Mutating a nanobody against a helix-turn-helix protein

Target, a helix-turn-helix family protein from Bacilli (possibly one domain of it): MSVQENIKKIREAKGITQTSVAKYASLSEMQYYRLEKEAKKIDPNVLFYIAKFLGVDMNIFFNDELTDNVIKDFVK

Starting nanobody (VHH): QVQLQESGGGLVQAGGSLRLSCVASGRISSNHLMVWFRQAPGKERKFVAAIRGSDTDLAESVKGRFTISRDNAKNTVHLQMNSLKPEDTAVYYCHSFDFGTEDDYWGKGTQVTVSS

Backbone model:
Amino acid sequence: MSVQENIKKIREAKGITQTSVAKYASLSEMQYYRLEKEAKKIDPNVLFYIAKFLGVDMNIFFNDELTDNVIKDFVK
Amino acid sequence: QVQLQESGGGLVQAGGSLRLSCVASGRISSNHLMVWFRQAPGKERKFVAAIRGSDTDLAESVKGRFTISRDNAKNTVHLQMNSLKPEDTAVYYCHSFDFGTEDDYWGKGTQVTVSS
Repeated sequence: MSVQENIKKIREAKGITQTSVAKYASLSEMQYYRLEKEAKKIDPNVLFYIAKFLGVDMNIFFNDELTDNVIKDFVK
Repeated sequence: QVQLQESGGGLVQAGGSLRLSCVASGRISSNHLMVWFRQAPGKERKFVAAIRGSDTDLAESVKGRFTISRDNAKNTVHLQMNSLKPEDTAVYYCHSFDFGTEDDYWGKGTQVTVSS
């Protein structure tokens, strides 16, 4: 799984909208939509704010097992 | 529920043009994001163009060659592809996303093949 897929999984598991993450990270809705959909490197500063808003350590996005563990705690 | 149907794909010589259409069977509004993606064999699906109301966005690789437009009366989005190159060869998918409900729908795709 990609970093983008892990971000999406955590966001959806916590019931957080793309619009609210985009606002917090100072991105337009379109910019955030593309961020989740494109296999491109994400600006580390943007990634930091996404992680902060989602309430997770940024390194979780880079590890599929850690991501799955976070999701498990929210979908119960 | 929204169903999306792409059309207009085919075989074309390099330098040629094609016009893709995506017809939605359900309600779409000016607030819906309508998107074209493409996927070449063995590659990941890549963003091509998006339209939301009058706002448009294009991938850098297609700027100046492709134009996205929408006909709200016909629930249709068009991708005009000019100056086609062999690297534009892919299956082109239509995607619909509603930022309010986060509902998303994918079409089945239409093949575009650009011969050199």

The site is largely helical. Target residues K8, R11, E12, T19, E29, M30, Y33, R34 and K37 lie in helices, and I16, T17, Q18, E38 and A39 in loops. The starting binder meets it with all three CDR loops and framework residues F37 and F47. Numbering runs sequentially along each chain, not by an antibody scheme.

Every structure and outcome here is a computational prediction, not a measurement. Each round mutates the binder and is compared with the working design, the best one so far.

Round 1. Q: What happens with R52K+E102D, in CDR2 and CDR3? A: The variant is inferior by the score, and the starting design stays. Binder R52 forms a salt bridge with target E29. Binder E102 pairs with target R11, rests against T17 and hydrogen-bonds to the Q18 backbone. The variant has no reliable pose, so its contacts are unknown. Both mutations keep the charge but shorten the side chain, suggesting that reach or geometry matters at one or both positions.

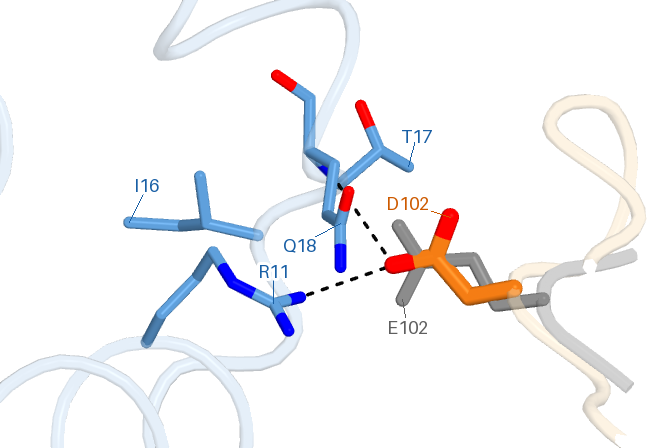
E102D near target R11, T17 and Q18, with the old side chain gray, the new one orange and target residues blue. Each close-up shows one of several predicted models, with close polar atoms joined by dashes; the description keeps to bonds found in a majority of the models.

Round 2. Q: How does D57G+F99Y, in CDR2 and CDR3, compare? A: The modelled interaction gets much weaker, and the pair is dropped. Binder D57 lies against target M30 and forms a salt bridge with R34, while binder F99 contacts target E29 and Y33. Glycine removes the acid, and tyrosine adds a polar hydroxyl to the ring. Either could be costly, but the model cannot place this variant with confidence.

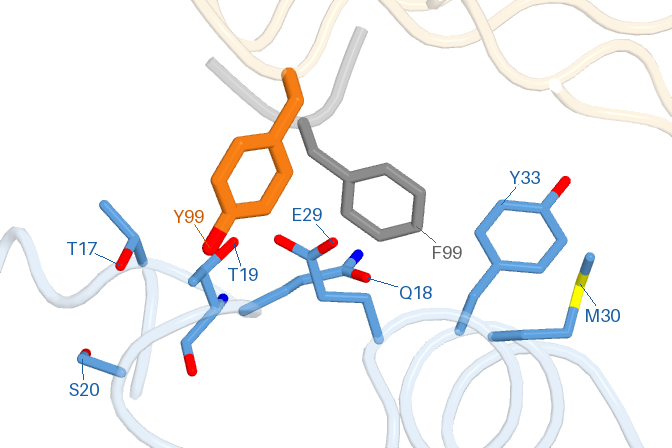
F99Y laid onto the working design's pose, near target E29, M30 and Y33.

Round 3. Q: What does L33I+L58F, in CDR1 and CDR2, do? A: The score is essentially unchanged, and the working design stays. Binder L33 touches target Y33; I33 keeps that contact and adds M30, while binder A50 loses its own contact with M30. Binder F58, like the leucine before it, only grazes target R34. One hydrophobic contact seems to have been traded for another.

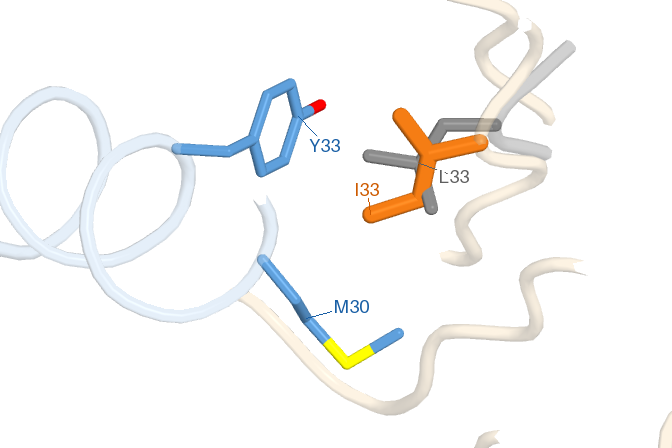
L33I beside target M30 and Y33.

Round 4. Q: What follows from V35I+F99G, in CDR1 and CDR3? A: By the model, this variant is far less likely to bind, and it is set aside. Binder V35 and F99 both press against target Y33, and F99 also meets E29. No dependable pose emerges. Isoleucine might crowd the target's ring, while glycine removes a broad packing surface and makes the loop more flexible.

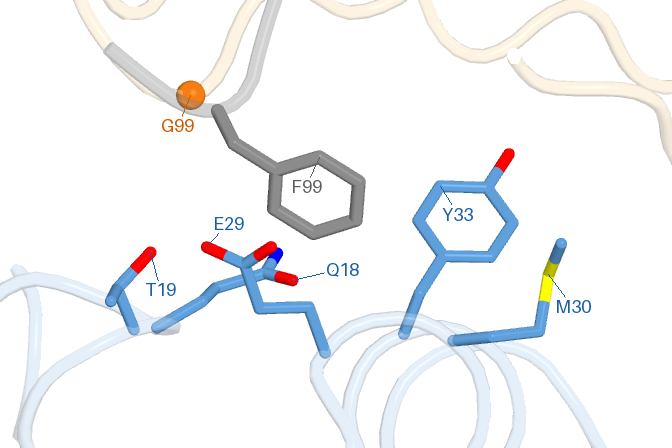
F99G overlaid on the working design's pose, with target E29, M30 and Y33.

Round 5. Q: How does H95Y+F99H, both in CDR3, fare? A: It is greatly inferior by the score and is not kept. Binder H95 both hydrogen-bonds to target Y33 and sits against it, with F99 touching the same residue. The new arrangement is uncertain. Both positions remain aromatic, but the ring grows at 95 and becomes smaller and more polar at 99, so aromatic character alone appears insufficient.

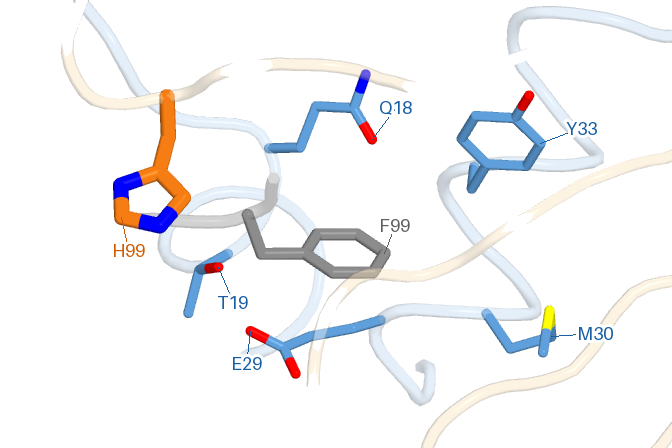
F99H shown on the working design's pose, near target E29 and Y33.

Round 6. Q: What is the effect of D57K+F97Y, in CDR2 and CDR3? A: The modelled interaction weakens sharply, so the working design stands. Lysine puts a positive charge where binder D57 paired with the positive target R34. Tyrosine adds a hydroxyl where binder F97 lay against target Q18 and Y33. Charge repulsion is a plausible cause, though there is no trustworthy pose and F97Y may contribute.

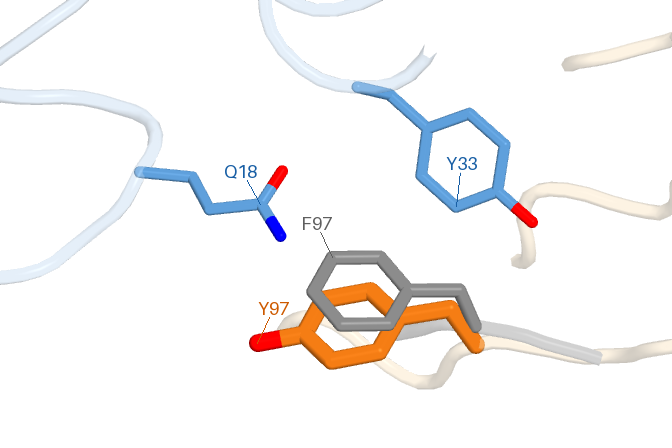
F97Y placed on the working design's pose, beside target Q18 and Y33.

Round 7. Q: What comes of L33F+F97L, in CDR1 and CDR3? A: Binding becomes much less likely, by the model, and neither mutation is retained. Binder L33 and F97 both contact target Y33, and the pair effectively exchanges their side chains. The model finds no convincing placement. Since the overall composition is the same, the shape at each position probably matters more than total hydrophobicity.

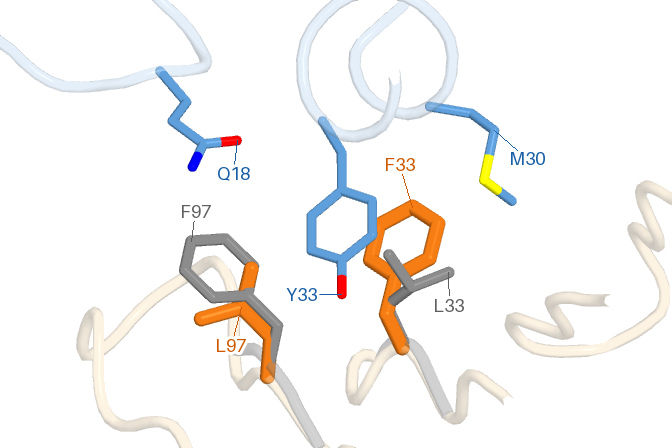
L33F+F97L superimposed on the working design's pose, with target Q18, M30 and Y33.

Round 8. Q: And L33F+H95I, in CDR1 and CDR3? A: This pair is far inferior by the score and is discarded. Both original residues touch target Y33, but the variant's contacts cannot be read reliably. Isoleucine cannot make the side-chain hydrogen bond of binder H95, and phenylalanine may be too bulky at 33. L33F is shared with round 7, though it is never tested alone.

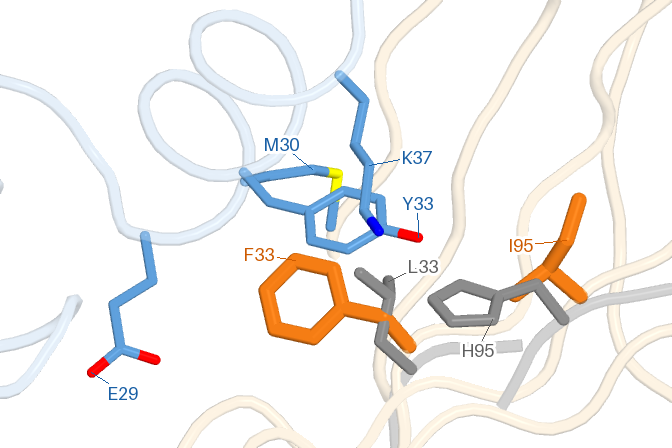
L33F+H95I with target E29, M30, Y33 and K37.

Round 9. Q: Where does L33I+F99N, in CDR1 and CDR3, lead? A: The modelled interaction is much weaker, and the working design is unchanged. No firm pose is found. Because L33I belongs to the neutral pair of round 3, suspicion falls on F99N, which leaves a small polar amide where a ring covered target E29 and Y33.

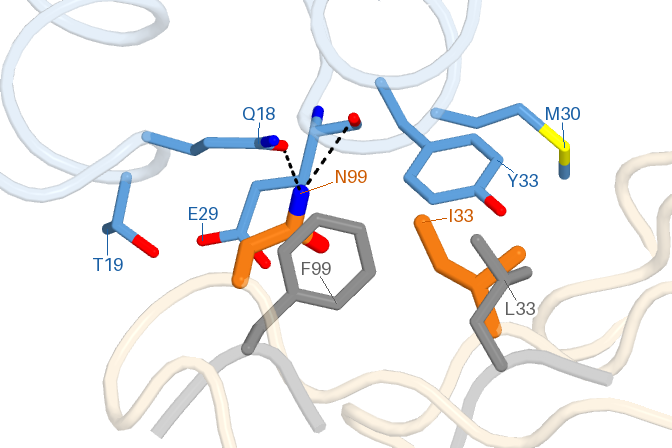
F99N+L33I near target E29, M30 and Y33.

Round 10. Q: What happens with L58Y+F99K, in CDR2 and CDR3? A: The model rates the variant far less likely to bind, and it goes no further. Binder L58 only brushes target R34, whereas F99 sits on target E29 and Y33. The variant's placement is unresolved. Lysine could in principle pair with E29, but it lacks the flat nonpolar face that phenylalanine offers Y33, which may be the greater loss.

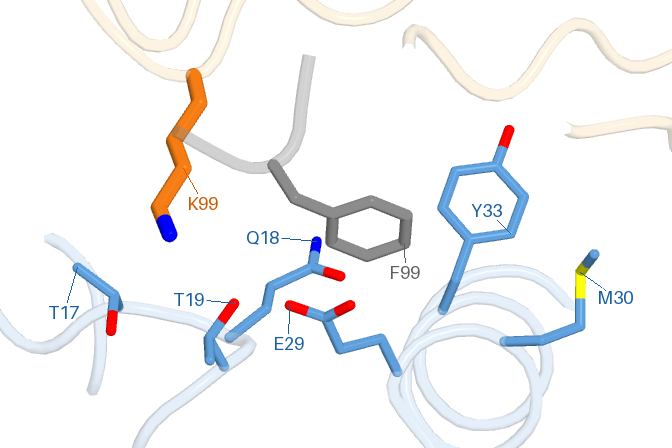
F99K laid onto the working design's pose, near target E29 and Y33.

Round 11. Q: How does D57F+H95Y, in CDR2 and CDR3, compare? A: By the score it is markedly inferior, and the starting design remains. Phenylalanine might suit target M30, but it cannot replace the salt bridge from binder D57 to target R34. Tyrosine also alters the size and hydrogen-bonding geometry of binder H95, next to target Y33. Either could explain the result, and the pose is too uncertain to tell.

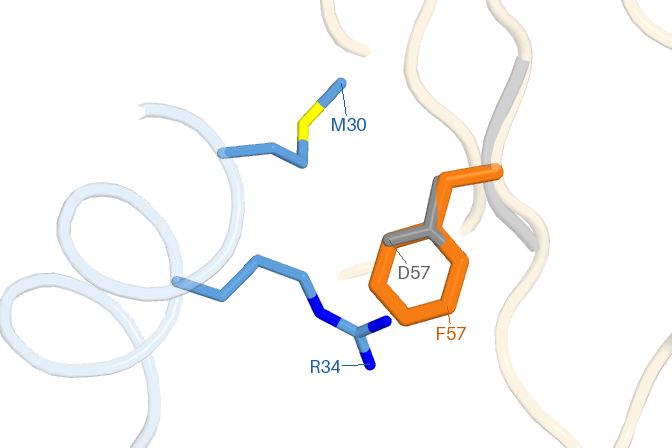
D57F overlaid on the working design's pose, beside target M30 and R34.

Round 12. Q: What does L58Y+D103R, in CDR2 and CDR3, do? A: The modelled interaction gets stronger, and this becomes the working design. Where binder L58 only skimmed target R34, Y58 makes a backbone hydrogen bond to it, perhaps through a small shift of the loop. Binder position 103 has no consistent target contact before or after. The gain cannot be assigned to either mutation, but it points to F99K as the likelier problem in round 10.

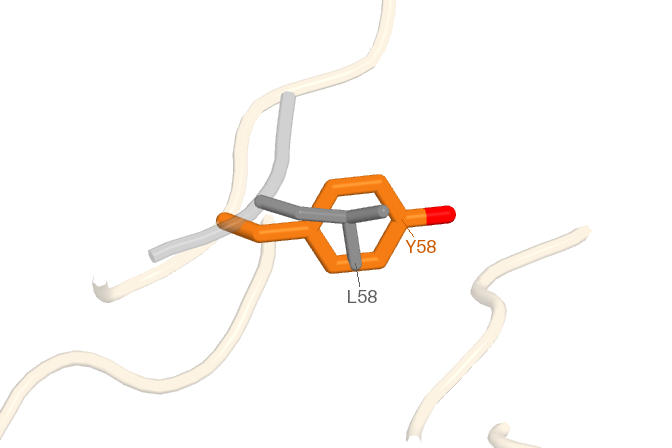
L58Y, with no target residue close enough to be drawn.

Round 13. Q: What is the effect of D55N+F97T, in CDR2 and CDR3? A: The variant is much less likely to bind, by the model, so the round 12 design stays. Binder D55 has only marginal contact with target M30, while F97 lies against target Q18 and Y33. With no credible pose, the cause is open, but shrinking that ring to a small polar threonine seems the larger disturbance.

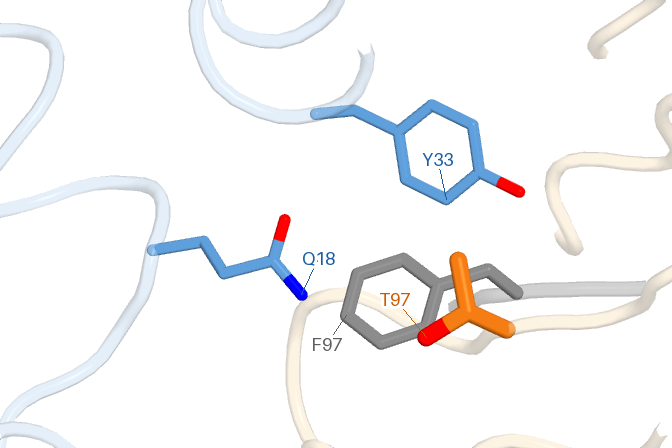
F97T beside target Q18 and Y33.

Round 14. Q: How does G100K+D104E, both in CDR3, fare? A: It is superior by the score, and both mutations are carried forward. Binder D104 has no stable contact with the target, but E104 forms salt bridges with target K8 and K37. Glutamate's extra methylene group plausibly brings the acid within reach of these lysines. Position 100 makes no lasting contact as glycine or lysine, though an indirect contribution is possible.

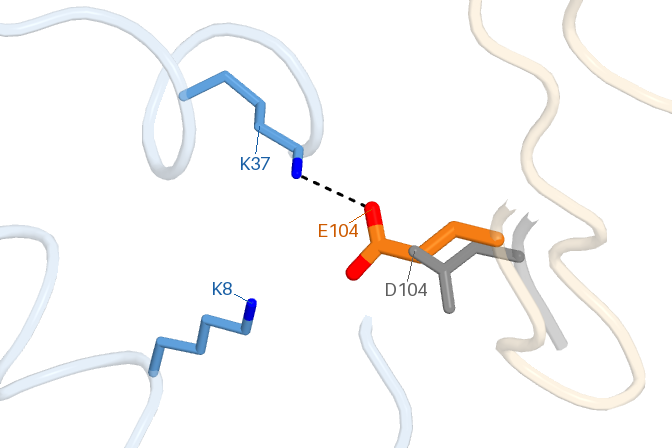
D104E with target K8 and K37.

Round 15. Q: What follows from R52E+F99Y, in CDR2 and CDR3? A: The modelled interaction becomes far weaker, and the round 14 design stands. The salt bridge from binder R52 to target E29 gives way to two acids close together. Binder Y99 still touches E29 and gains hydrogen bonds to the backbone of target E29 and M30, but loses the contact F99 had with Y33. Binder E104 also loses its salt bridge to target K8. The new hydrogen bonds apparently do not offset the repulsion and lost contacts.

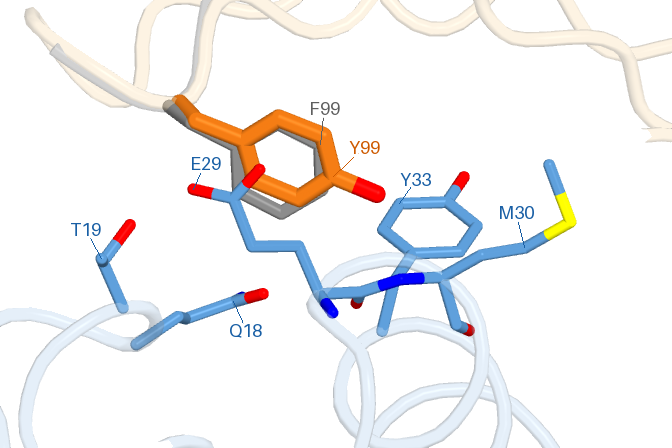
F99Y near target E29, M30 and Y33.

Round 16. Q: What comes of G53N+D98N, in CDR2 and CDR3? A: By the model, the variant is more likely to bind, and it becomes the working design. Neither binder position touches the target consistently, before or after, so the contacts do not explain the gain.

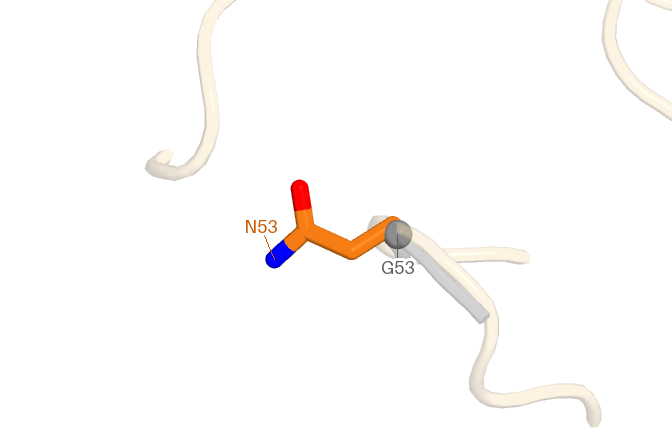
G53N, with no target residue near enough to be shown.

The best design overall is that of round 16, carrying G53N+L58Y+D98N+G100K+D103R+D104E. It is far superior to the start by the score, although its predicted interface is only moderately confident.

Final nanobody: QVQLQESGGGLVQAGGSLRLSCVASGRISSNHLMVWFRQAPGKERKFVAAIRNSDTDYAESVKGRFTISRDNAKNTVHLQMNSLKPEDTAVYYCHSFNFKTEREYWGKGTQVTVSS

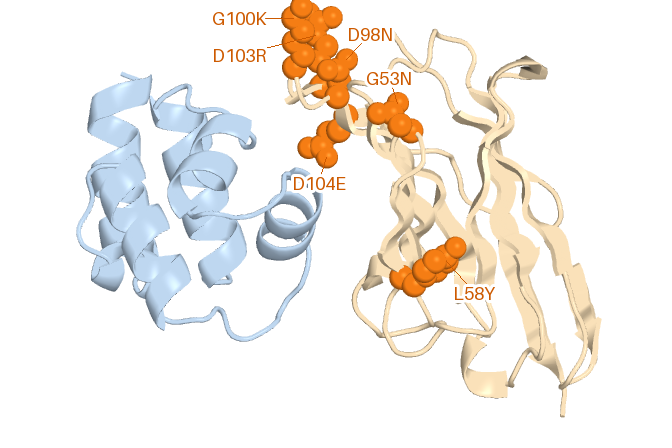
The whole final complex, with the target pale blue, the binder pale orange and the side chains that differ from the start as orange spheres.

What does this target want from a binder? The predictions favor a close, mostly nonpolar fit around target Y33 and M30. Binder L33, V35, F37 and A50 supply nonpolar surface, H95 adds a hydrogen bond, and F97 and F99 provide flat rings, while F47 covers target R34 and E38. Isoleucine appears tolerated at binder position 33.

Around this core, the predictions favor complementary charges with enough reach: binder R52 for target E29, D57 for R34, E102 for R11, and E104 for K8 and K37. Binder Y58 adds a backbone hydrogen bond to R34, and E102 also lies near the like-charged target E12.

They disfavor reversing the charge at binder 52 or 57, shortening 52 and 102 together, placing phenylalanine at 33, and replacing D57, H95, F97 or F99. Since every mutation is tested in a pair, these position-by-position preferences are inferences. All the predicted gains come from keeping the core intact and changing positions that start with little or no target contact.